Editing a minibinder against an SLH domain-containing protein from Leucobacter

Target sequence: MAAFIFRMEDPKGYVAPKVSPFVDVNPGDPFYKEIAWMYESKLSTGYKEAAGKPSYRPNAGLTREAMAAFIYRLEAPQNYKAPAVSPMADMKPGMKFYKEISWMYSVKLTTGNTTERGKEYLPKDELSRQAMAAFIHRLVTSYRA

Starting binder sequence: SKGLVDLMMDLFKYAEDTGMPEKDLEDFMDELAEIGRIKDEKKREEGLKKWAKKFEKFKKENQ

The two are predicted to dock like this:
Amino acid sequence: MAAFIFRMEDPKGYVAPKVSPFVDVNPGDPFYKEIAWMYESKLSTGYKEAAGKPSYRPNAGLTREAMAAFIYRLEAPQNYKAPAVSPMADMKPGMKFYKEISWMYSVKLTTGNTTERGKEYLPKDELSRQAMAAFIHRLVTSYRA
Amino acid sequence: SKGLVDLMMDLFKYAEDTGMPEKDLEDFMDELAEIGRIKDEKKREEGLKKWAKKFEKFKKENQ
Repeated sequence: MAAFIFRMEDPKGYVAPKVSPFVDVNPGDPFYKEIAWMYESKLSTGYKEAAGKPSYRPNAGLTREAMAAFIYRLEAPQNYKAPAVSPMADMKPGMKFYKEISWMYSVKLTTGNTTERGKEYLPKDELSRQAMAAFIHRLVTSYRA
Repeated sequence: SKGLVDLMMDLFKYAEDTGMPEKDLEDFMDELAEIGRIKDEKKREEGLKKWAKKFEKFKKENQ
């Protein structure tokens, strides 16, 4: 299965610290536990600030297609072949990152988004860094079960 | 030093902001992901530092 996901430290039972490791993320903020876990796992050490704690920049954006490209390369699936018929209405063979995105759907890392046109990936939509932390945390948790 | 996810975010932000050639983006992504799969934490951290230095040099050369 996924090599990167299975070698990561299992976050099950992780207790987020009462004092945030980041200057711009506080207990009670969206996905605080997942963000703190990212710091403890050294997946994110944040951005250095002049003094004190680093910043996480929880609202910085990344496109969904860029995230898929990165996750695919981390997992390094063997022998995956993108399907000739797309599982999602806004993805077609030959489009940027079609292989990576179709793989994510095939292994159920995404179920797509239901729109008036059917299931869509929305490759140009942005994810926040806090949402990416939640996604990575769910990946590690879900594939260990 | 910066973690794997921080460097990945920095790469994609740079690529979006500058219109980085797709070949260069793919090369940096592939190398970064290969380093991310290193099991030994110390070797992985060393790889991340080298990758970050290479990326900074690339950015300076392509202003």

All structures and binding outcomes here were computed, and none was checked by experiment.

1. The first candidate carried Lys2→Met + Asp6→Asn + Met9→Leu. The predicted outcome for binding was a decline, and the starting binder remained the working design. Binder Asp6 had hydrogen-bonded to the target's Ser44–Gly46 loop and formed a salt bridge with target Arg129. Binder Met9 had rested against target Leu62, Arg129 and Met132, while binder Lys2 only grazed the surface. The candidate could not be placed reliably on the target, so the lost charge at position 6 and the branched side chain at 9 were only possible causes.

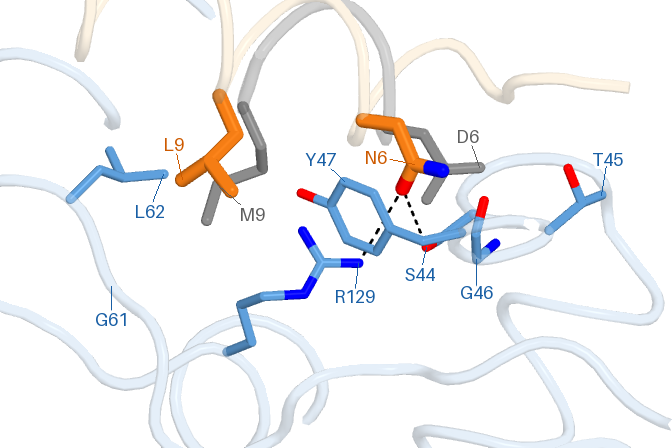
Asp6→Asn and Met9→Leu, with old side chains in gray, new ones in orange, and target residues including Ser44, Leu62 and Arg129 in blue. The close-ups each come from a single predicted structure, whose polar contacts are dashed; the description keeps to bonds found in a majority of the models.

2. The Val5→Tyr + Met8→Arg candidate was predicted to bind the target worse and was dropped. Binder Val5 had nestled against target Met38, Leu43 and Met132, and binder Met8 against target Leu62, Phe70 and Met132. No dependable binding arrangement emerged. Burying a charge or a hydroxyl among such nonpolar residues is usually costly, so either edit could have hurt.

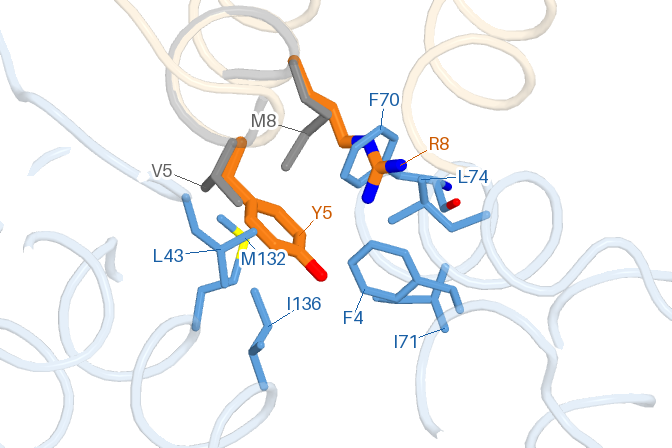
Val5→Tyr and Met8→Arg, laid onto the earlier design's pose, near target Leu43, Phe70 and Met132.

3. With Val5→Ile + Asp10→Asn, the binder was expected to hold the target much as before, and the working design stayed unchanged. Binder Ile5 met the same hydrophobic residues as valine and kept the backbone hydrogen bond with target Leu43. Binder Asn10 hydrogen-bonded to target Tyr47 as aspartate had, suggesting that this contact did not require a charge.

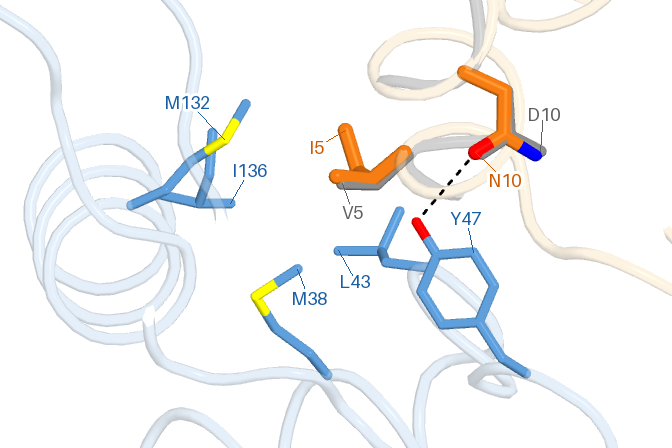
Val5→Ile and Asp10→Asn, with target Met38, Leu43, Tyr47 and Met132.

4. In terms of predicted binding, Leu4→Asn + Ile38→Tyr was a step backward and was not kept. Binder Leu4, early in the first helix, had lain against target Phe4, Phe70 and Leu74, whereas binder Ile38, in a loop, only brushed target Arg7. The new contacts were uncertain. A polar amide seemed a poor match for that oily patch, although the tyrosine could not be ruled out.

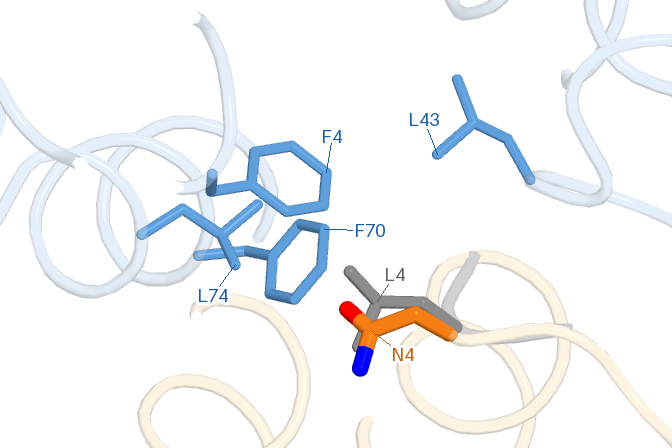
Leu4→Asn among target Phe4, Leu43, Phe70 and Leu74.

5. The binder next received Asp10→Glu + Leu32→Ala + Arg37→Asp. Computed binding declined, and the edits were discarded. Binder Asp10 had bonded to target Tyr47, and binder Leu32, in the second helix, had touched target Phe70. Binder Arg37 had hydrogen-bonded to the backbone of target Arg73 while lying along target Leu74 and Ala76. Shortening the side chains at 32 and 37 may have removed useful packing, but no trustworthy structure was available to confirm it.

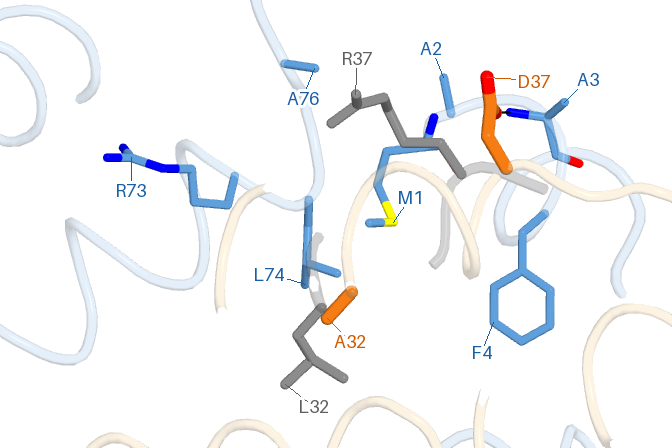
Arg37→Asp and Leu32→Ala, with target Phe4, Arg73, Leu74 and Ala76.

6. The Glu22→His + Arg37→Tyr candidate was predicted to bind less avidly than the working design and was set aside. Its position on the target was unresolved. Binder Glu22 had no consistent partner at this stage, so the clearer risk lay at binder position 37, where a rigid ring might not reproduce arginine's flexible reach to the target backbone.

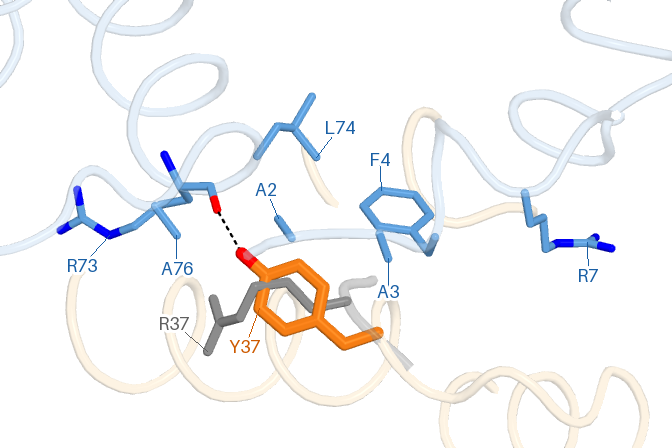
Arg37→Tyr near target Arg7, Arg73, Leu74 and Ala76.

7. The Leu4→Ala + Asp10→Glu + Phe12→Leu candidate bound worse in the model and was not adopted. Binder Phe12 had covered target Leu62 and Ala66. Shrinking it along with binder Leu4 plausibly left hydrophobic surface unfilled, and the longer acid at 10 may have disturbed the bond to target Tyr47. The modelled complex was too uncertain to distinguish these possibilities.

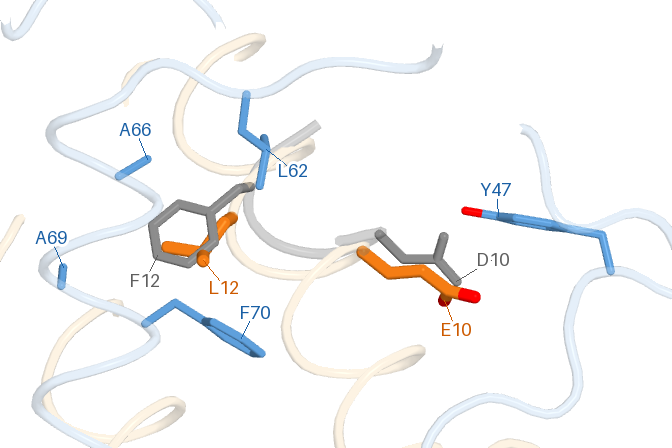
Phe12→Leu and Asp10→Glu, with target Tyr47, Leu62 and Ala66.

8. With Lys2→Asn + Lys13→Ser + Glu16→Lys, the binder was predicted to bind more avidly, and this became the working design. Binder Glu16 had sat close to the like-charged target Glu126, and the new lysine formed a salt bridge with it. Binder Asn2 only skimmed target Thr45, and position 13 had no lasting contact before or after. Elsewhere, binder Met29 gained packing against target Ala69. Turning repulsion into attraction offered a natural explanation, though that edit was not tested alone.

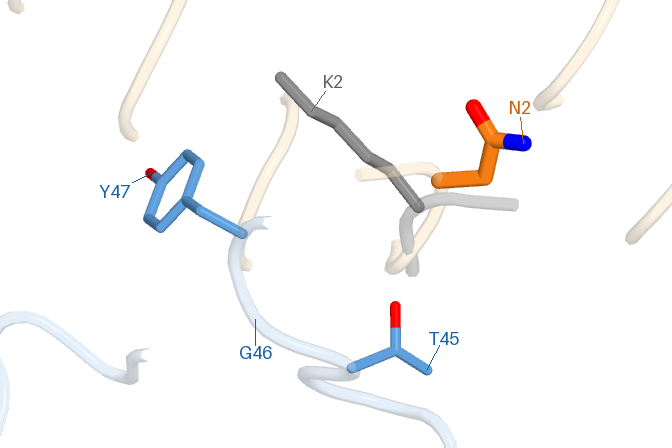
Lys2→Asn beside target Thr45, Gly46 and Tyr47.

9. For predicted binding, Asn2→Ile + Asp6→Trp + Ile38→Val was a large step backward and was rejected. Binder positions 2 and 38 had made little or no contact, but binder Asp6 had engaged both the target's Ser44–Gly46 loop and its Arg129. The candidate found no convincing placement. A bulky, uncharged tryptophan probably could not sustain that polar network.

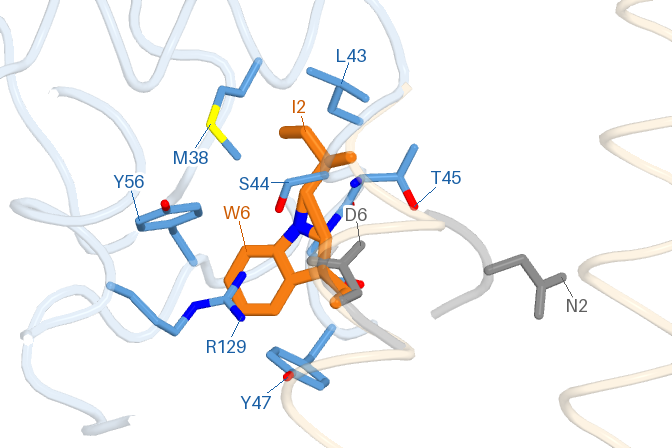
Asp6→Trp and Asn2→Ile, laid onto the earlier design's pose, with target Ser44, Thr45, Gly46 and Arg129.

10. The Leu4→Phe + Asp10→Met candidate was expected to bind less avidly than the working design, which was retained. Binder Leu4 had combined hydrophobic packing with a backbone bond to target Leu43, and binder Asp10 had both touched and hydrogen-bonded to target Tyr47. The replacements' contacts could not be established. Phenylalanine may have been too bulky, and methionine is a poor hydrogen-bond partner.

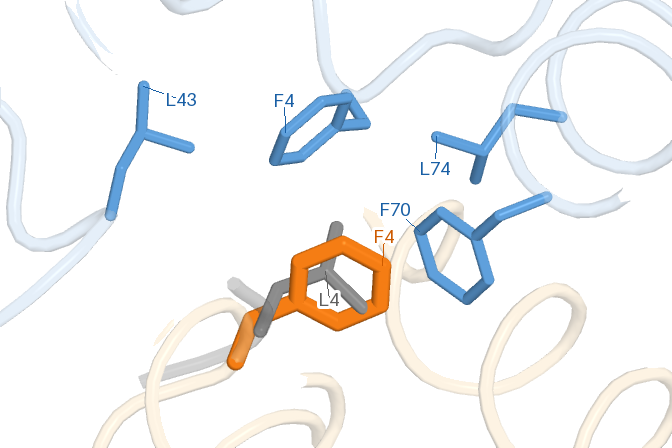
Leu4→Phe among target Phe4, Leu43, Phe70 and Leu74.

11. The binder was given Val5→Ile + Asp30→Asn. The predicted outcome was an improvement, and both edits were carried forward. Binder Ile5 kept contact with target Met38 and Leu43 but lacked the contact with target Ile136 that valine had made, and binder Met9 lost target Met132. At binder position 30, a salt bridge to target Arg73 became a hydrogen bond, while binder Glu26 took up a salt bridge to that arginine. This sharing of the arginine may have helped, since isoleucine had brought no evident gain in candidate 3, but the edits were not separated.

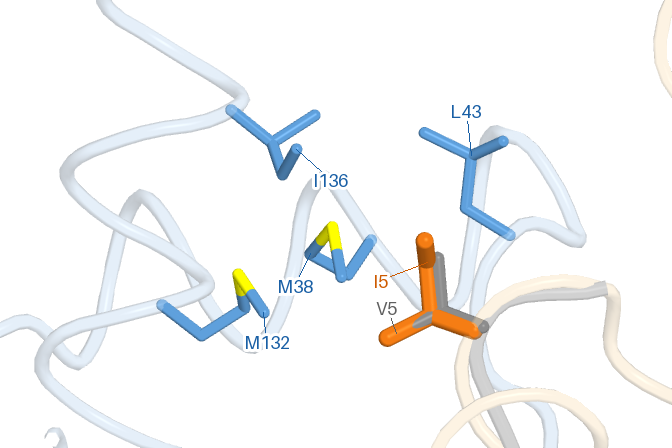
Val5→Ile, with target Met38, Leu43, Met132 and Ile136.

12. The Asn2→Lys + Lys23→Ser candidate was computed to bind about as well as the working design and did not replace it. Binder Lys2 now leaned on target Tyr47, while position 23 still had no regular partner. The backbones of binder Ser1 and Gly3 bonded to target Thr45, and binder Met9 regained target Met132. These gains were perhaps offset as binder Ser1 lost its bond to target Gly46 and binder Asp10 its packing against target Tyr47.

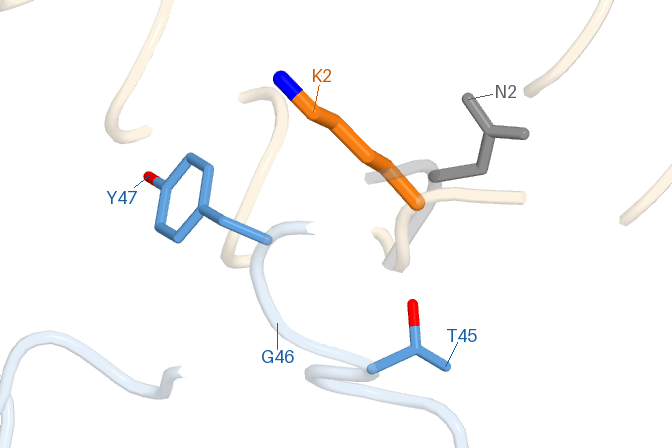
Asn2→Lys beside target Thr45, Gly46 and Tyr47.

13. With Asn2→Lys + Ile5→Phe + Glu34→Lys, the binder was predicted to bind far more avidly, and it became the working design. Binder Phe5 retained target Met38 and Leu43, including the backbone bond, and also reached target Phe70 and Ile136. Binder Lys2 settled against target Tyr47, with the same accompanying shifts as in candidate 12, and position 34 made no persistent contact in either form. Because those shifts had brought no clear gain before, fuller occupation of the hydrophobic pocket was a reasonable inference, although the phenylalanine was never tried alone.

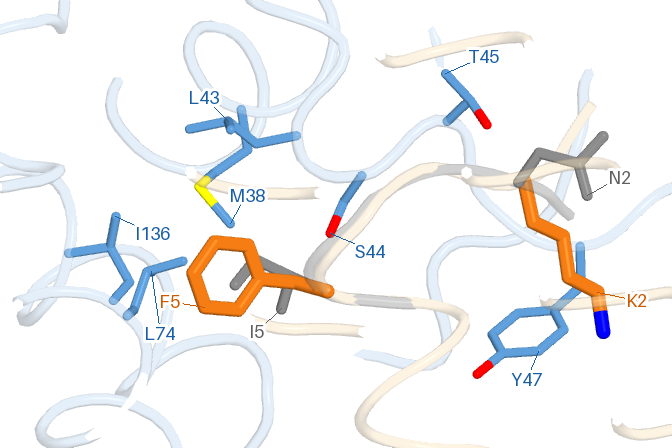
Ile5→Phe and Asn2→Lys, with target Met38, Leu43, Tyr47 and Ile136.

14. In terms of modelled binding, Phe5→Val + Asn30→Asp + Arg37→Glu was a major setback and was discarded. The edits removed the ring from the pocket, restored the acid facing target Arg73, and replaced binder Arg37 with a side chain unable to donate its hydrogen bond to the target backbone. No reliable complex resulted, and any of the three could have contributed.

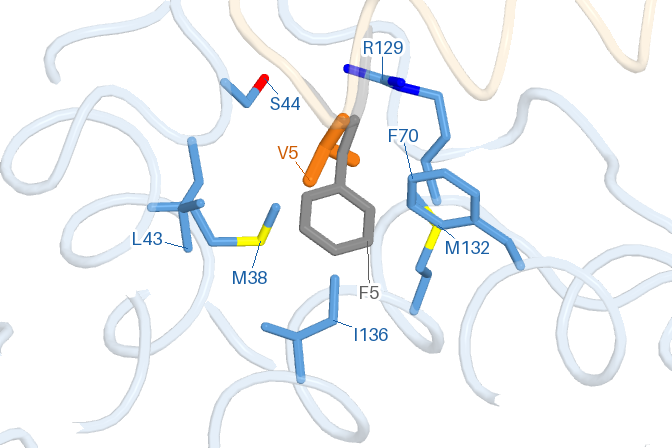
Phe5→Val near target Met38, Leu43, Phe70 and Ile136.

15. The Glu22→Ser + Arg37→Ile candidate was predicted to bind far less avidly than the working design and was dropped. Binder Glu22 had by now formed a salt bridge with target Lys96, which serine lost. Binder Ile37 lay against target Ala3, Phe4 and Leu74, but gave up the hydrogen bonds to target Arg7 and Arg73 and the contact with target Ala76. Nearby, binder Met29 lost target Ala69 and Phe70, and binder Ala33 traded target Phe70 for Leu74. The new nonpolar contacts apparently could not make up for these losses.

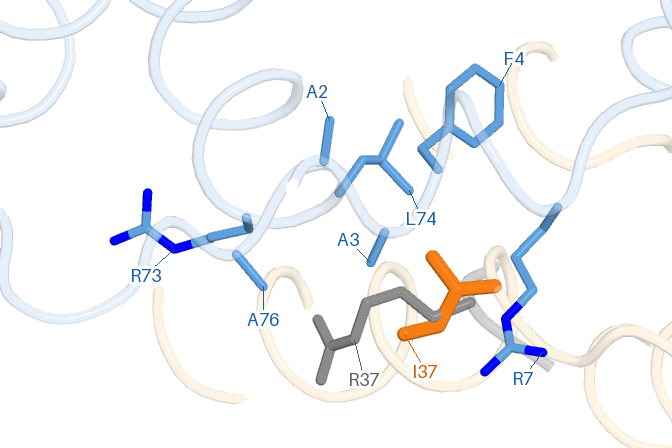
Arg37→Ile, with target Ala3, Phe4, Arg7, Arg73 and Leu74.

16. The edits Phe12→Tyr + Arg37→Tyr + Glu41→Thr were made together. Predicted binding fell steeply, and none was kept. Binder Glu41, in the third helix, had formed a salt bridge with target Lys42, which threonine could not supply. The candidate also added a hydroxyl where binder Phe12 had met nonpolar target Leu62 and Ala66, and again removed binder Arg37. With its binding geometry undetermined, the loss could not be apportioned.

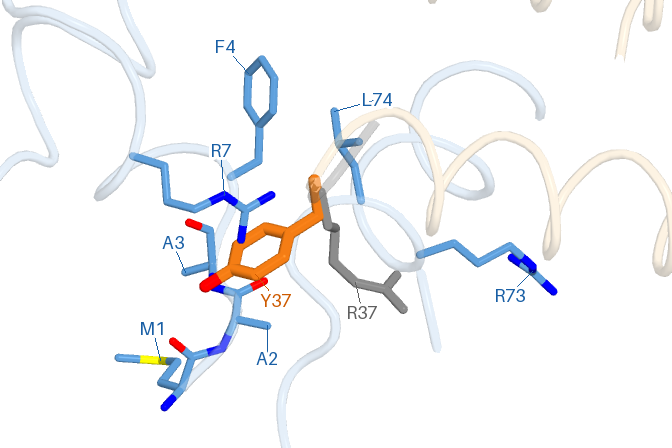
Arg37→Tyr, laid onto the earlier design's pose, near target Phe4, Arg7, Arg73 and Leu74.

17. With Leu4→Phe + Ala33→Thr + Glu41→Arg, the binder was expected to bind much less avidly, so the working design stood. Binder Leu4 and Ala33 had both touched target Phe70, where larger side chains may have caused crowding. Arginine at binder position 41 would also have faced the positive target Lys42. These remained conjectures, as the model gave no credible fit.

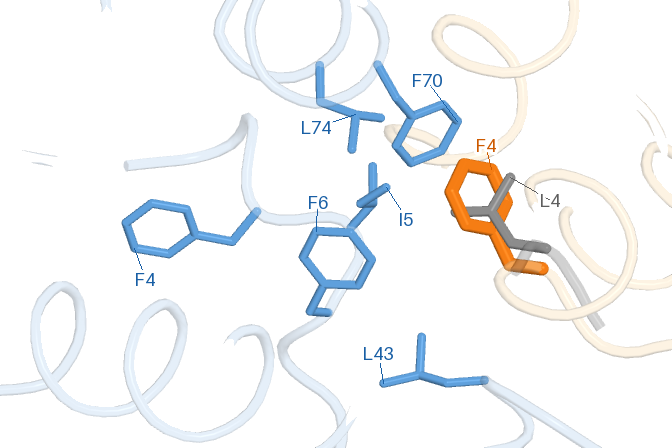
Leu4→Phe, with target Phe4, Leu43, Phe70 and Leu74.

18. For computed binding, Lys2→Ser + Asp6→Asn + Met29→Arg was a large step down and was not adopted. Binder Ser2 exchanged packing against target Tyr47 for backbone bonds to target Thr45. Binder Asn6 still hydrogen-bonded to the target loop, but its link to target Arg129 was no longer a salt bridge. Binder Arg29 lacked methionine's contact with target Phe70 and put a positive charge beside target Arg73, whose salt bridge with binder Glu26 vanished. Poorer charge pairing probably outweighed scattered gains, such as binder Leu4 meeting target Phe4.

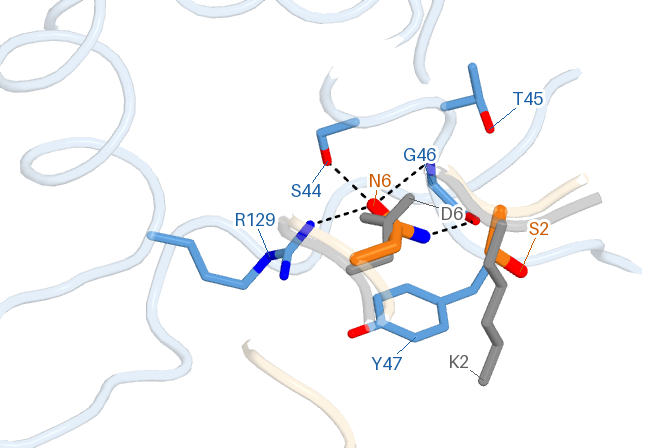
Asp6→Asn and Lys2→Ser, with target Ser44, Thr45, Tyr47 and Arg129.

The best design overall was candidate 13, which had a confidently modelled interface and was predicted to bind far better than the starting binder. Its net edits were Val5→Phe + Lys13→Ser + Glu16→Lys + Asp30→Asn + Glu34→Lys, position 2 having returned to lysine.

Final binder sequence: SKGLFDLMMDLFSYAKDTGMPEKDLEDFMNELAKIGRIKDEKKREEGLKKWAKKFEKFKKENQ

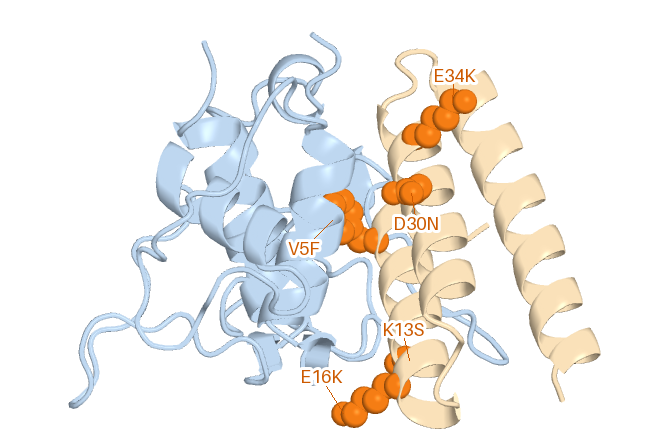
The whole final complex, with the target pale blue, the binder pale orange, and side chains that differ from the start as orange spheres.

The predictions favored a binder whose first two helices covered the hydrophobic surface around target Leu43, Leu62, Phe70, Leu74 and Met132. Binder Leu4, Phe5, Met8, Met9 and Phe12 formed that face, supported by Met29, Leu32 and Ala33. A large nonpolar ring appeared to suit position 5, whereas every candidate that replaced leucine at position 4 fared worse.

Around this core, the predictions favored complementary polar groups. Acids at binder positions 6, 22, 26 and 41 faced target Arg129, Lys96, Arg73 and Lys42, respectively, and lysine at 16 faced target Glu126. Hydrogen-bonding side chains at 10 and 30 met target Tyr47 and Arg73, and arginine at 37 reached the target backbone.

Since edits always came in groups, these preferences were inferences. On that footing, the predictions argued against putting polar or smaller side chains into the hydrophobic face, removing the charge of binder Asp6, replacing binder Arg37, or placing like charges opposite target Lys42, Arg73 or Glu126.